Single Changes to a Minibinder against a DUF4387 Domain-Containing Protein

The target is a DUF4387 domain-containing protein from Bacillota, with this sequence: MAETKNIRELVDVIRSKNAGPYEITFDFIFKSFDIYEKVKASKVINERLIAELYDIAIEDVISVINYDQAKAIKATIVRPRSSGAVGETDVYGAQQHAPLLSIEVPWERSKYEED

Its binding site lies mostly on strands, which supply Asp12, Val13, Ile14, Arg15, Lys17, Asp27, Ile29, Tyr67, Ala72 and Lys74. Helices contribute Phe33, Gln69, Ala70 and His97, and a loop contributes Lys71. The surface thus mixes nonpolar side chains with charges of both signs.

The starting design is a helical minibinder of 80 residues: GNYPNFELYSPYNDDGVMVAIVFLEDRAREFDRKGDYRRAREAKRAARDLKAGLQEDDRAALERGYAVAKRMQREWLASQ

Backbone model:
Amino acid sequence: MAETKNIRELVDVIRSKNAGPYEITFDFIFKSFDIYEKVKASKVINERLIAELYDIAIEDVISVINYDQAKAIKATIVRPRSSGAVGETDVYGAQQHAPLLSIEVPWERSKYEED
Amino acid sequence: GNYPNFELYSPYNDDGVMVAIVFLEDRAREFDRKGDYRRAREAKRAARDLKAGLQEDDRAALERGYAVAKRMQREWLASQ
């Protein structure tokens, strides 16, 4: 039975930022390059997962990019429409990245990493 | 590794800030290895300021961390 780690154990930062009026960008900044490479290799953070988490069409996931130099993954989506009201700034209450906090990454823990 | 990337290094560009964090973490390790604990702590604090700045949209934290990163980058380049 495969073990997993929650994404929060693996990152120093998960954040969101509006990228213009219709797009949201998310950044995952990992605690180390070793962790980053494992998560990148797992491919768990991908367009389909993002679309499912935000309940959007896969075509509305604009990109999922591995940013090796920053040990980071960047995802960009078309902002989900909840009401269309002018001035709506937060679809998920206080934090737009909240759905990302549920991500579980397949993980085989090693003695090195646990120590 | 192939960092810092000087063109991405900007307090007004989140990608540049993310690269600056990696630069500062490496500087901190180097200063620790050389026994320069004051500068190691300064680099670590700056990296924390940049991370907090990204996480909380804290402009003052971004500006503090960026200033240290830029100064240490200039010093590092001068020492090559």
């Amino acid at each position: 039975m495969a073990e997993t780690k929650n994404i929060r154990e693996l990152v120093d930062v998960i954040r969101s930022k509006n990228a213009g009026p219709y797009e949201i960008t998310f950044d995952f900044i990992f605690k180390s390059f070793d962790i980053y490479e494992k998560v990148k290799a797992s491919k768990v953070i991908n367009e389909r997962l993002i679309a499912e988490l935000y309940d959007i069409a896969i075509e509305d996931v604009i990109s999922v990019i591995n940013y090796d130099q920053a040990k980071a993954i960047k995802a960009t989506i078309v902002r989900p429409r909840s009401s269309g009201a002018v001035g709506e700034t937060d679809v998920y209450g206080a934090q737009q990245h909240a759905p990302l906090l549920s991500i579980e990454v397949p993980w085989e823990r090693s003695k090195y990493e646990e120590d | 590794g192939n960092y810092p990337n000087f063109e991405l290094y900007s307090p007004y560009n989140d990608d540049g800030v993310m690269v600056a964090i990696v630069f500062l973490e490496d500087r901190a390790r180097e200063f620790d290895r050389k026994g320069d604990y004051r500068r190691a702590r300064e680099a670590k604090r700056a990296a924390r300021d940049l991370k907090a700045g990204l996480q909380e949209d804290d402009r003052a934290a971004l500006e503090r961390g960026y200033a240290v990163a830029k100064r240490m980058q200039r010093e590092w380049l001068a020492s090559q």

Each mutant carries one change and is compared with the current lead, the best design up to that point, which at first is the starting design. All structures and outcomes described here are a model's predictions, plausible but unverified by experiment.

The first mutant, L54M, alters a leucine in the binder's second helix that only grazes the target's Arg15 and Ile29. Following this change, the complex is predicted to be about equally stable. The methionine does settle against Ile29, perhaps because its unbranched chain reaches further, but the closer contact brings no evident gain and the leucine stays.

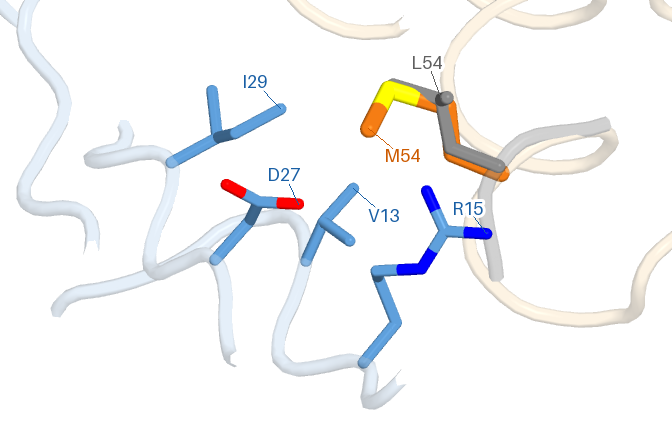
L54M beside target Val13, Arg15, Asp27 and Ile29, with the old side chain in gray, the new one in orange and the target's residues in blue. In every panel, a dashed line is a polar contact in that particular model; a bond that most other predictions lack is treated as absent in the text.

Y3R replaces a tyrosine in the binder's N-terminal loop that lightly brushes target Gln69. In this model, the change appears to leave the binder no better or worse at binding. The arginine finds no lasting partner on the target, which suggests that the tyrosine's contact is dispensable. The current lead is unchanged.

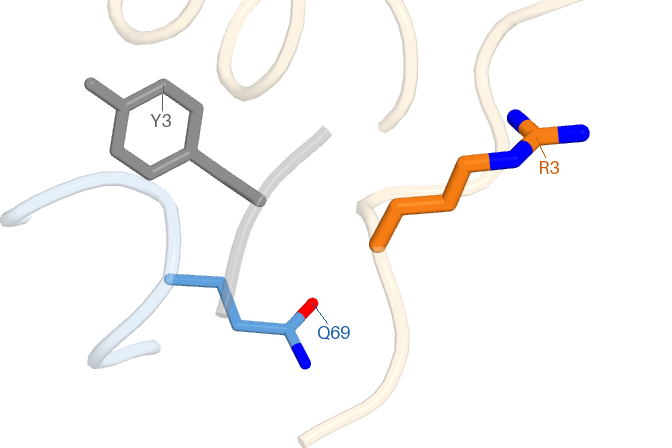
Y3R with target Gln69.

M18V falls in the binder's first helix, where the methionine lies against the target's Asp27, Ile29, Tyr67 and Ala70. The change renders the binder far less potent in its predicted binding. The model cannot place the mutant on the target with confidence, so there are no new contacts to interpret. Valine is shorter and branches next to the backbone, and it probably cannot fill the space that a long, flexible methionine occupies among these residues.

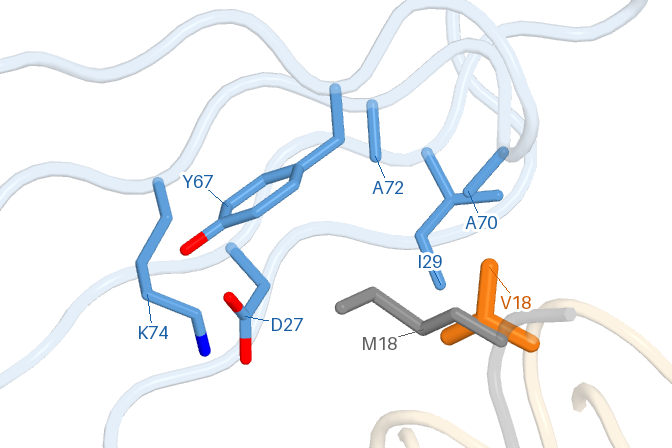
M18V among target Asp27, Ile29, Tyr67, Ala70, Ala72 and Lys74.

K51M changes a lysine in the binder's second helix that rests against target Asp12 and Val13 and forms a salt bridge with Asp12. After this change, the computed affinity is far lower, and no reliable bound arrangement emerges. Methionine preserves much of lysine's length and nonpolar stem but has no charge. The likely cost is that Asp12 loses its partner and faces a side chain with little to offer a carboxylate.

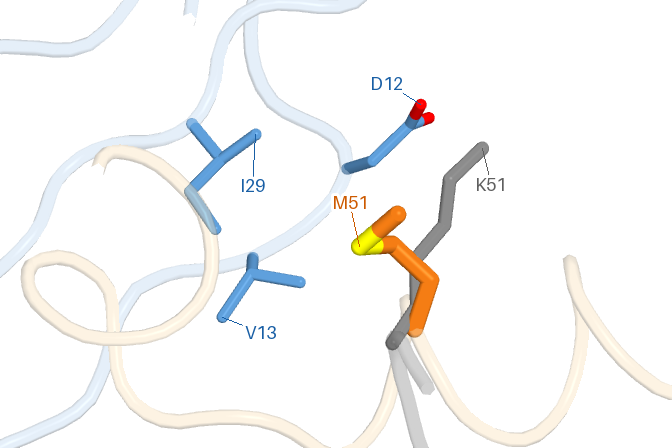
K51M laid onto the earlier design's pose, with target Asp12 and Val13.

N5D puts a negative charge in the binder's N-terminal loop, at an asparagine that has no persistent contact with the target. Modelled binding comes out about equal to that of the current lead. The aspartate does not engage the target either, and the change is not kept.

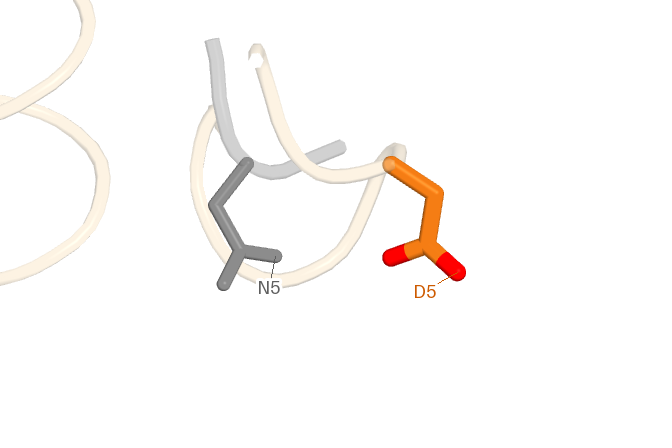
N5D with the old binder laid onto the new pose and no target residue near enough to draw.

D15N removes the charge from an aspartate in the binder's first helix that leans on target Tyr67 and makes a salt bridge with target Lys74. The resulting complex is expected to be about as stable as before. The asparagine still meets Tyr67 and now forms a hydrogen bond to Lys74. A neutral polar group of the same size therefore seems sufficient here, although the current lead keeps its aspartate.

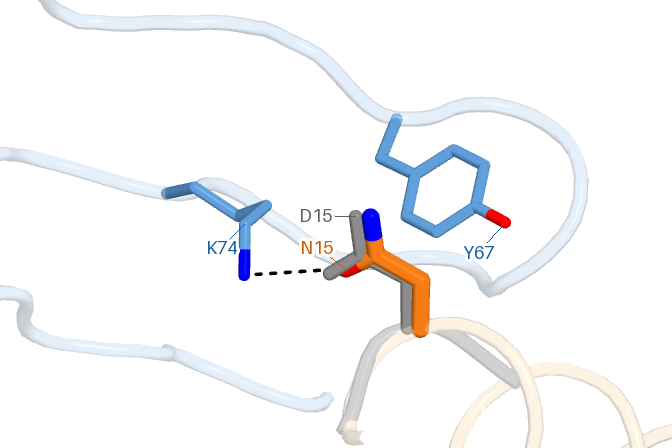
D15N with target Tyr67 and Lys74.

V19A trims a valine in the binder's first helix that makes only glancing contact with the target's Tyr67, Gln69 and Ala70. In the model, this leaves the binder far worse at binding, with no well-defined position on the target. Such light contacts do not readily explain so large a loss. The valine's two methyl groups may help seat the helix or support the binder's own fold.

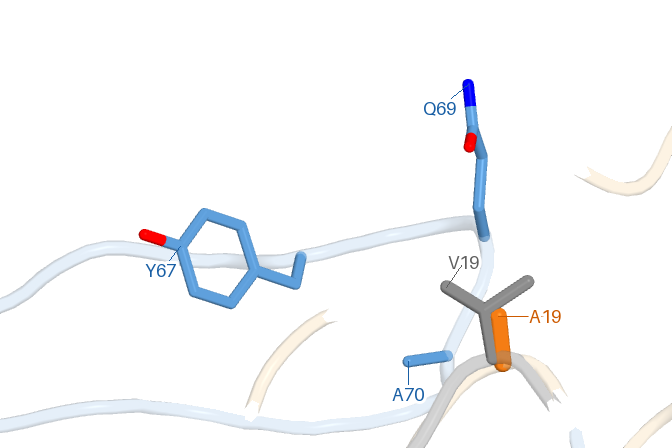
V19A with target Tyr67, Gln69 and Ala70.

I21W, also in the first helix, places a large aromatic ring where the binder's isoleucine just reaches target Ile29. The change is predicted to make the binder far less potent at binding, and the geometry of the complex becomes uncertain. One plausible reading is that the indole has no room, either against the target or between the binder's helices. A light contact need not mean that there is empty space to fill.

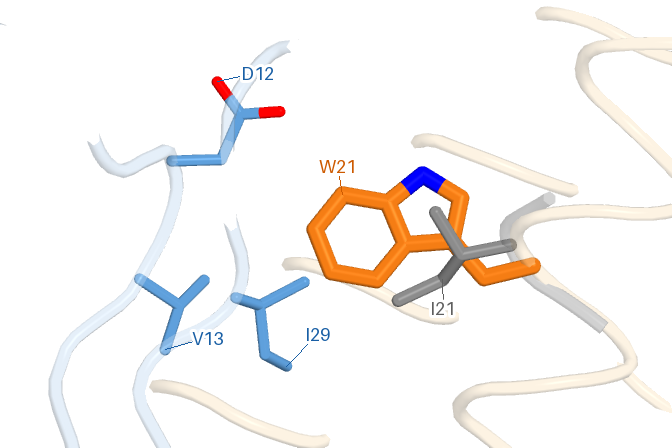
I21W with target Asp12, Val13 and Ile29.

N5F returns to the binder's loop asparagine, which has no steady partner on the target. After the change, the predicted affinity is about the same. The phenylalanine also fails to make a lasting contact and is not carried forward. Since an acid and an aromatic ring are both tolerated, this position probably contributes little to recognition.

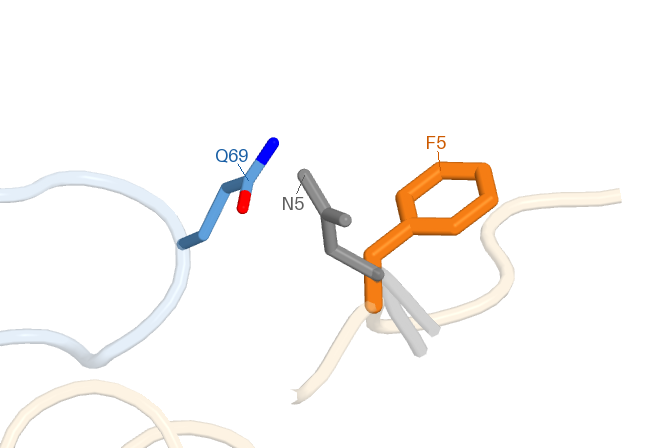
N5F with target Gln69.

L54W revisits the binder's leucine at the edge of contact with target Arg15 and Ile29. With tryptophan here, computed binding comes out far weaker than for the current lead, and the model settles on no trustworthy complex. Leucine and methionine both suit this position, so the likely difficulty is the bulk and rigidity of the ring, which may prevent the helix from approaching the target's strands.

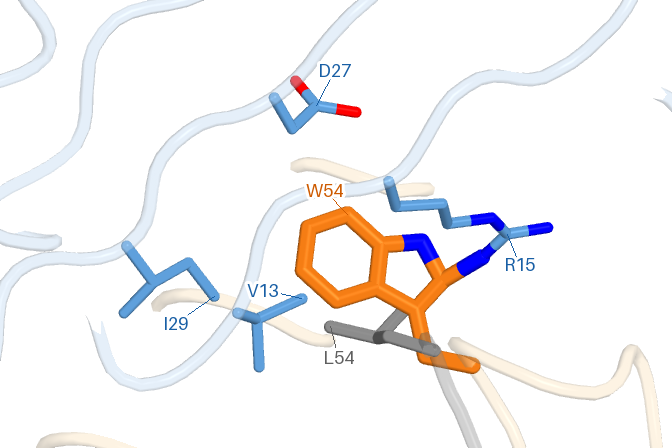
L54W with target Val13, Arg15, Asp27 and Ile29.

A61R lies in the binder's third helix, at an alanine that makes no regular contact with the target. Following this change, the complex is predicted to be more stable, and the mutant becomes the current lead. The arginine makes no regular contact either, so direct interactions do not explain the gain. It might steady the binder through nearby acidic residues of its own chain, but that is conjecture.

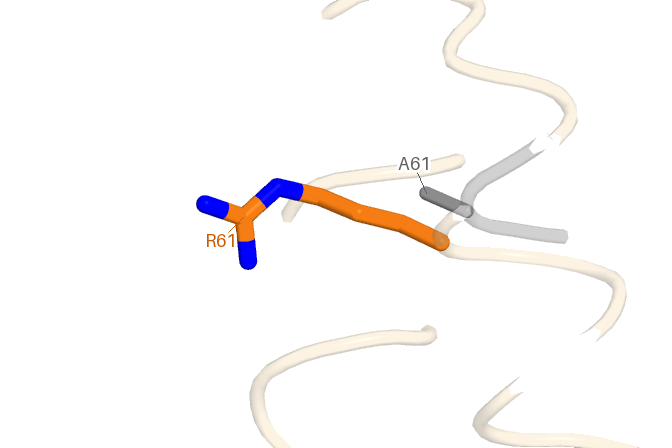
A61R, with no target residue close enough to be drawn.

E25D, made with Arg61 in place, shortens a glutamate in the binder's first helix that forms a salt bridge with target Lys71 and sits near the like charge of target Asp12. In this model, the binder appears far worse at binding. The aspartate scarcely reaches Lys71, and two contacts of the current lead with target Gln69 also disappear: a backbone hydrogen bond from binder Asn2 and packing by binder Val19. As the charge is conserved, reach seems to be what matters, and losing one methylene may shift how the binder sits.

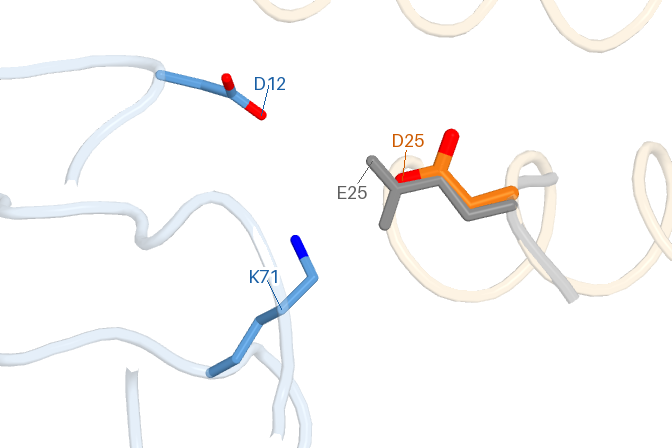
E25D with target Asp12 and Lys71.

K51Q substitutes a neutral amide for the binder's lysine that pairs with target Asp12 and lies along Val13. The change lowers the binder's predicted binding potency. Glutamine keeps the packing against both residues and makes a hydrogen bond to Asp12, but the salt bridge is gone. Together with the larger loss for methionine, measured against the earlier lead in the same model, this suggests that a hydrogen bond only partly replaces the positive charge.

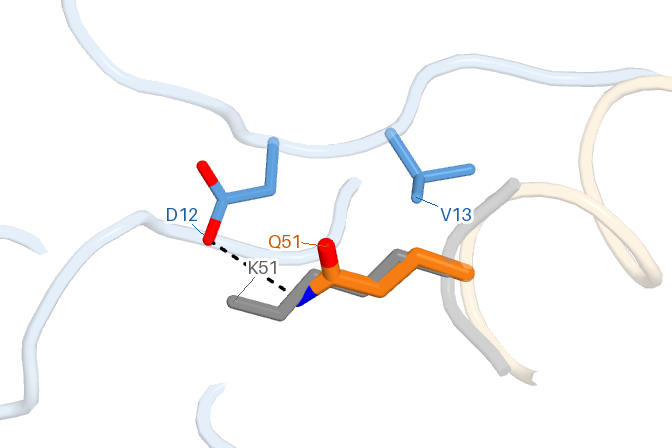
K51Q with target Asp12 and Val13.

G16A adds a methyl group to a glycine in the binder's first helix that has no sustained contact with the target. After this change, the computed affinity is higher, and the design carrying A61R+G16A becomes the current lead. The alanine gains no such contact, so the reason is presumably indirect. Alanine favors helical structure much more than glycine does, and it may stiffen the stretch that presents the binder's Asp14, Asp15, Met18 and Val19.

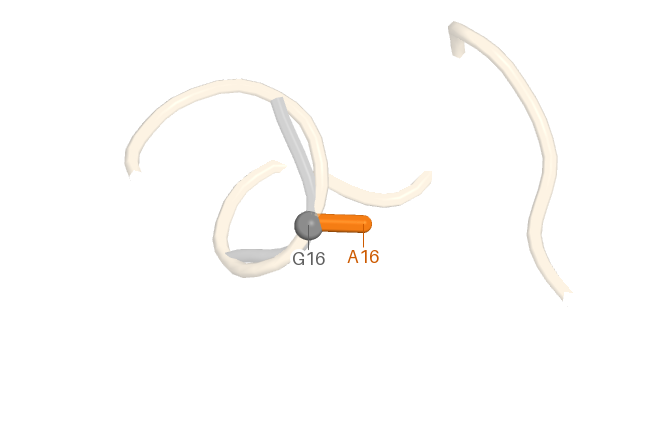
G16A, with no target residue within drawing distance.

M72Y replaces a methionine in the binder's third helix that does not steadily touch the target. Predicted binding comes out about level with the current lead. The tyrosine likewise stays out of the interface, where the ring appears to be tolerated without benefit, and the methionine is retained.

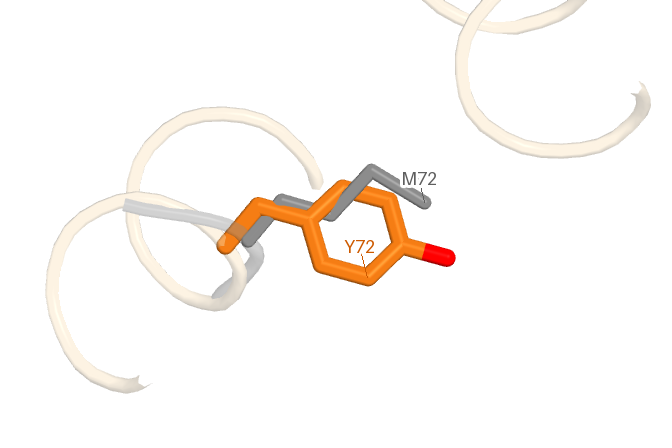
M72Y, with no target residue near enough to show.

V19K introduces a charge at the binder's valine, which in the current lead fits against target Tyr67 and Gln69. The modelled complex is less stable following the change. The lysine only skims Gln69, while binder Asp15 loses its packing with Tyr67 and binder Met18 loses its packing with target Asp27. Considered with the alanine mutant, this points to a need for a compact nonpolar side chain large enough to help hold its neighbors in place.

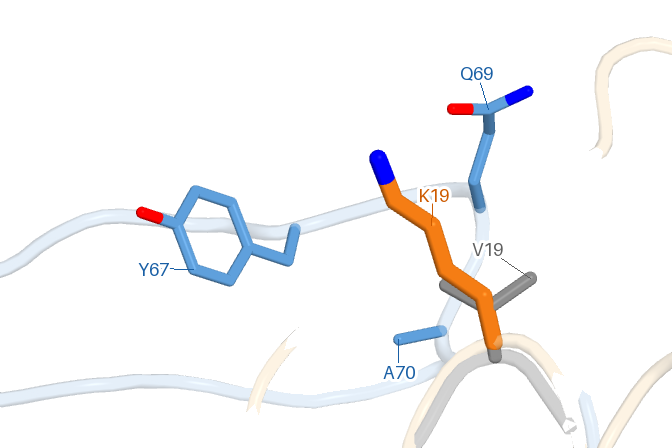
V19K with target Tyr67, Gln69 and Ala70.

V22I adds one carbon to a valine in the binder's first helix that nestles against the target's Phe33, Ala70 and Lys71. The model suggests that this leaves the binder worse at binding. Isoleucine touches the same residues, but binder Lys51 now lies close to the like charge of target Lys71. The extra bulk may disturb a snug fit and bring these charges together, so that even a conservative substitution has a cost.

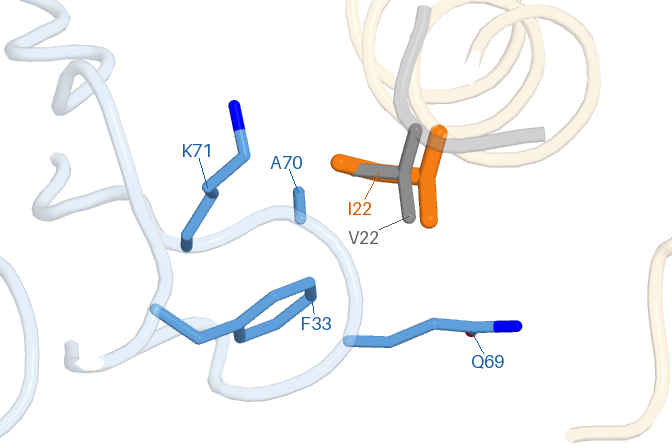
V22I with target Phe33, Gln69, Ala70 and Lys71.

D26E lengthens an aspartate in the binder's first helix that has no consistent contact with the target. The change renders the binder neither more nor less potent in predicted binding, and it is not kept. The glutamate also finds no partner on the target, which probably explains why length matters so much less here than at the adjacent Glu25.

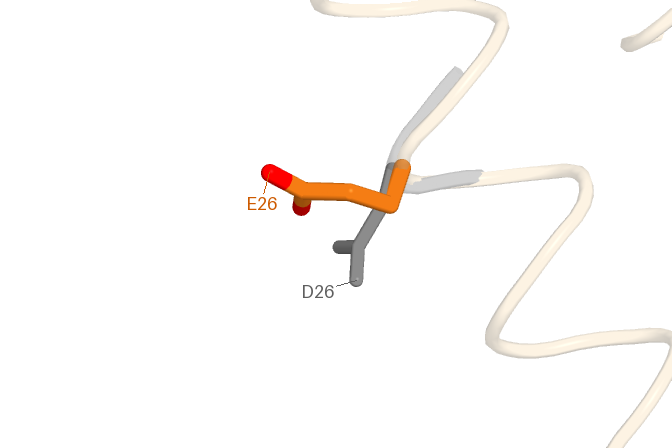
D26E, with no target residue close enough to appear.

The best design overall is A61R+G16A, with this sequence: GNYPNFELYSPYNDDAVMVAIVFLEDRAREFDRKGDYRRAREAKRAARDLKAGLQEDDRARLERGYAVAKRMQREWLASQ

It is predicted to bind far better than the starting design, and its interface is modelled with confidence, although neither changed residue steadily touches the target. Beyond the starting contacts, binder Asn2 makes a backbone hydrogen bond to target Gln69, and binder Val19 sits more firmly against Tyr67 and Gln69. Target Arg15 also has a backbone hydrogen bond with binder Leu54 and a salt bridge with binder Asp57.

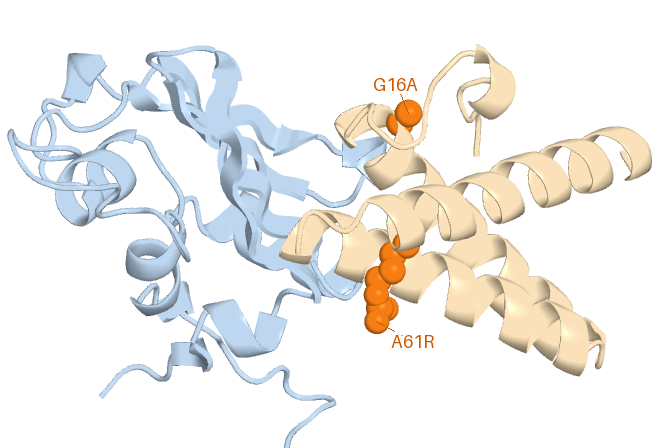
The whole final complex, with the target in pale blue, the binder in pale orange and the side chains changed by A61R+G16A as orange spheres.

For this target, the predictions favor a closely fitted nonpolar face on the binder's first helix. It consists of a long, flexible Met18 against target Asp27, Ile29, Tyr67 and Ala70, a compact Val19 against Tyr67 and Gln69, and Val22 against Phe33, Ala70 and Lys71. Around this face they favor a positive charge at binder position 51 for target Asp12, and an acid with the full length of glutamate at position 25 for target Lys71. Position 15 can meet target Lys74 with either aspartate or asparagine. The binder's Asp14, paired with target Arg15 and Lys17, and its Gln55, bonded to the backbone of target Ile14, also belong to the interface, but like Asn2 and Asp57 they remain untested.

The predictions argue against shortening binder positions 18, 19 or 25, placing lysine at 19, enlarging 22, neutralizing 51, or putting tryptophan at 21 or 54. They are indifferent to the changes tried at 3, 5, 26 and 72. What they favor is keeping the contact residues and pairing them with Ala16 and Arg61, which probably help by supporting the binder's own structure.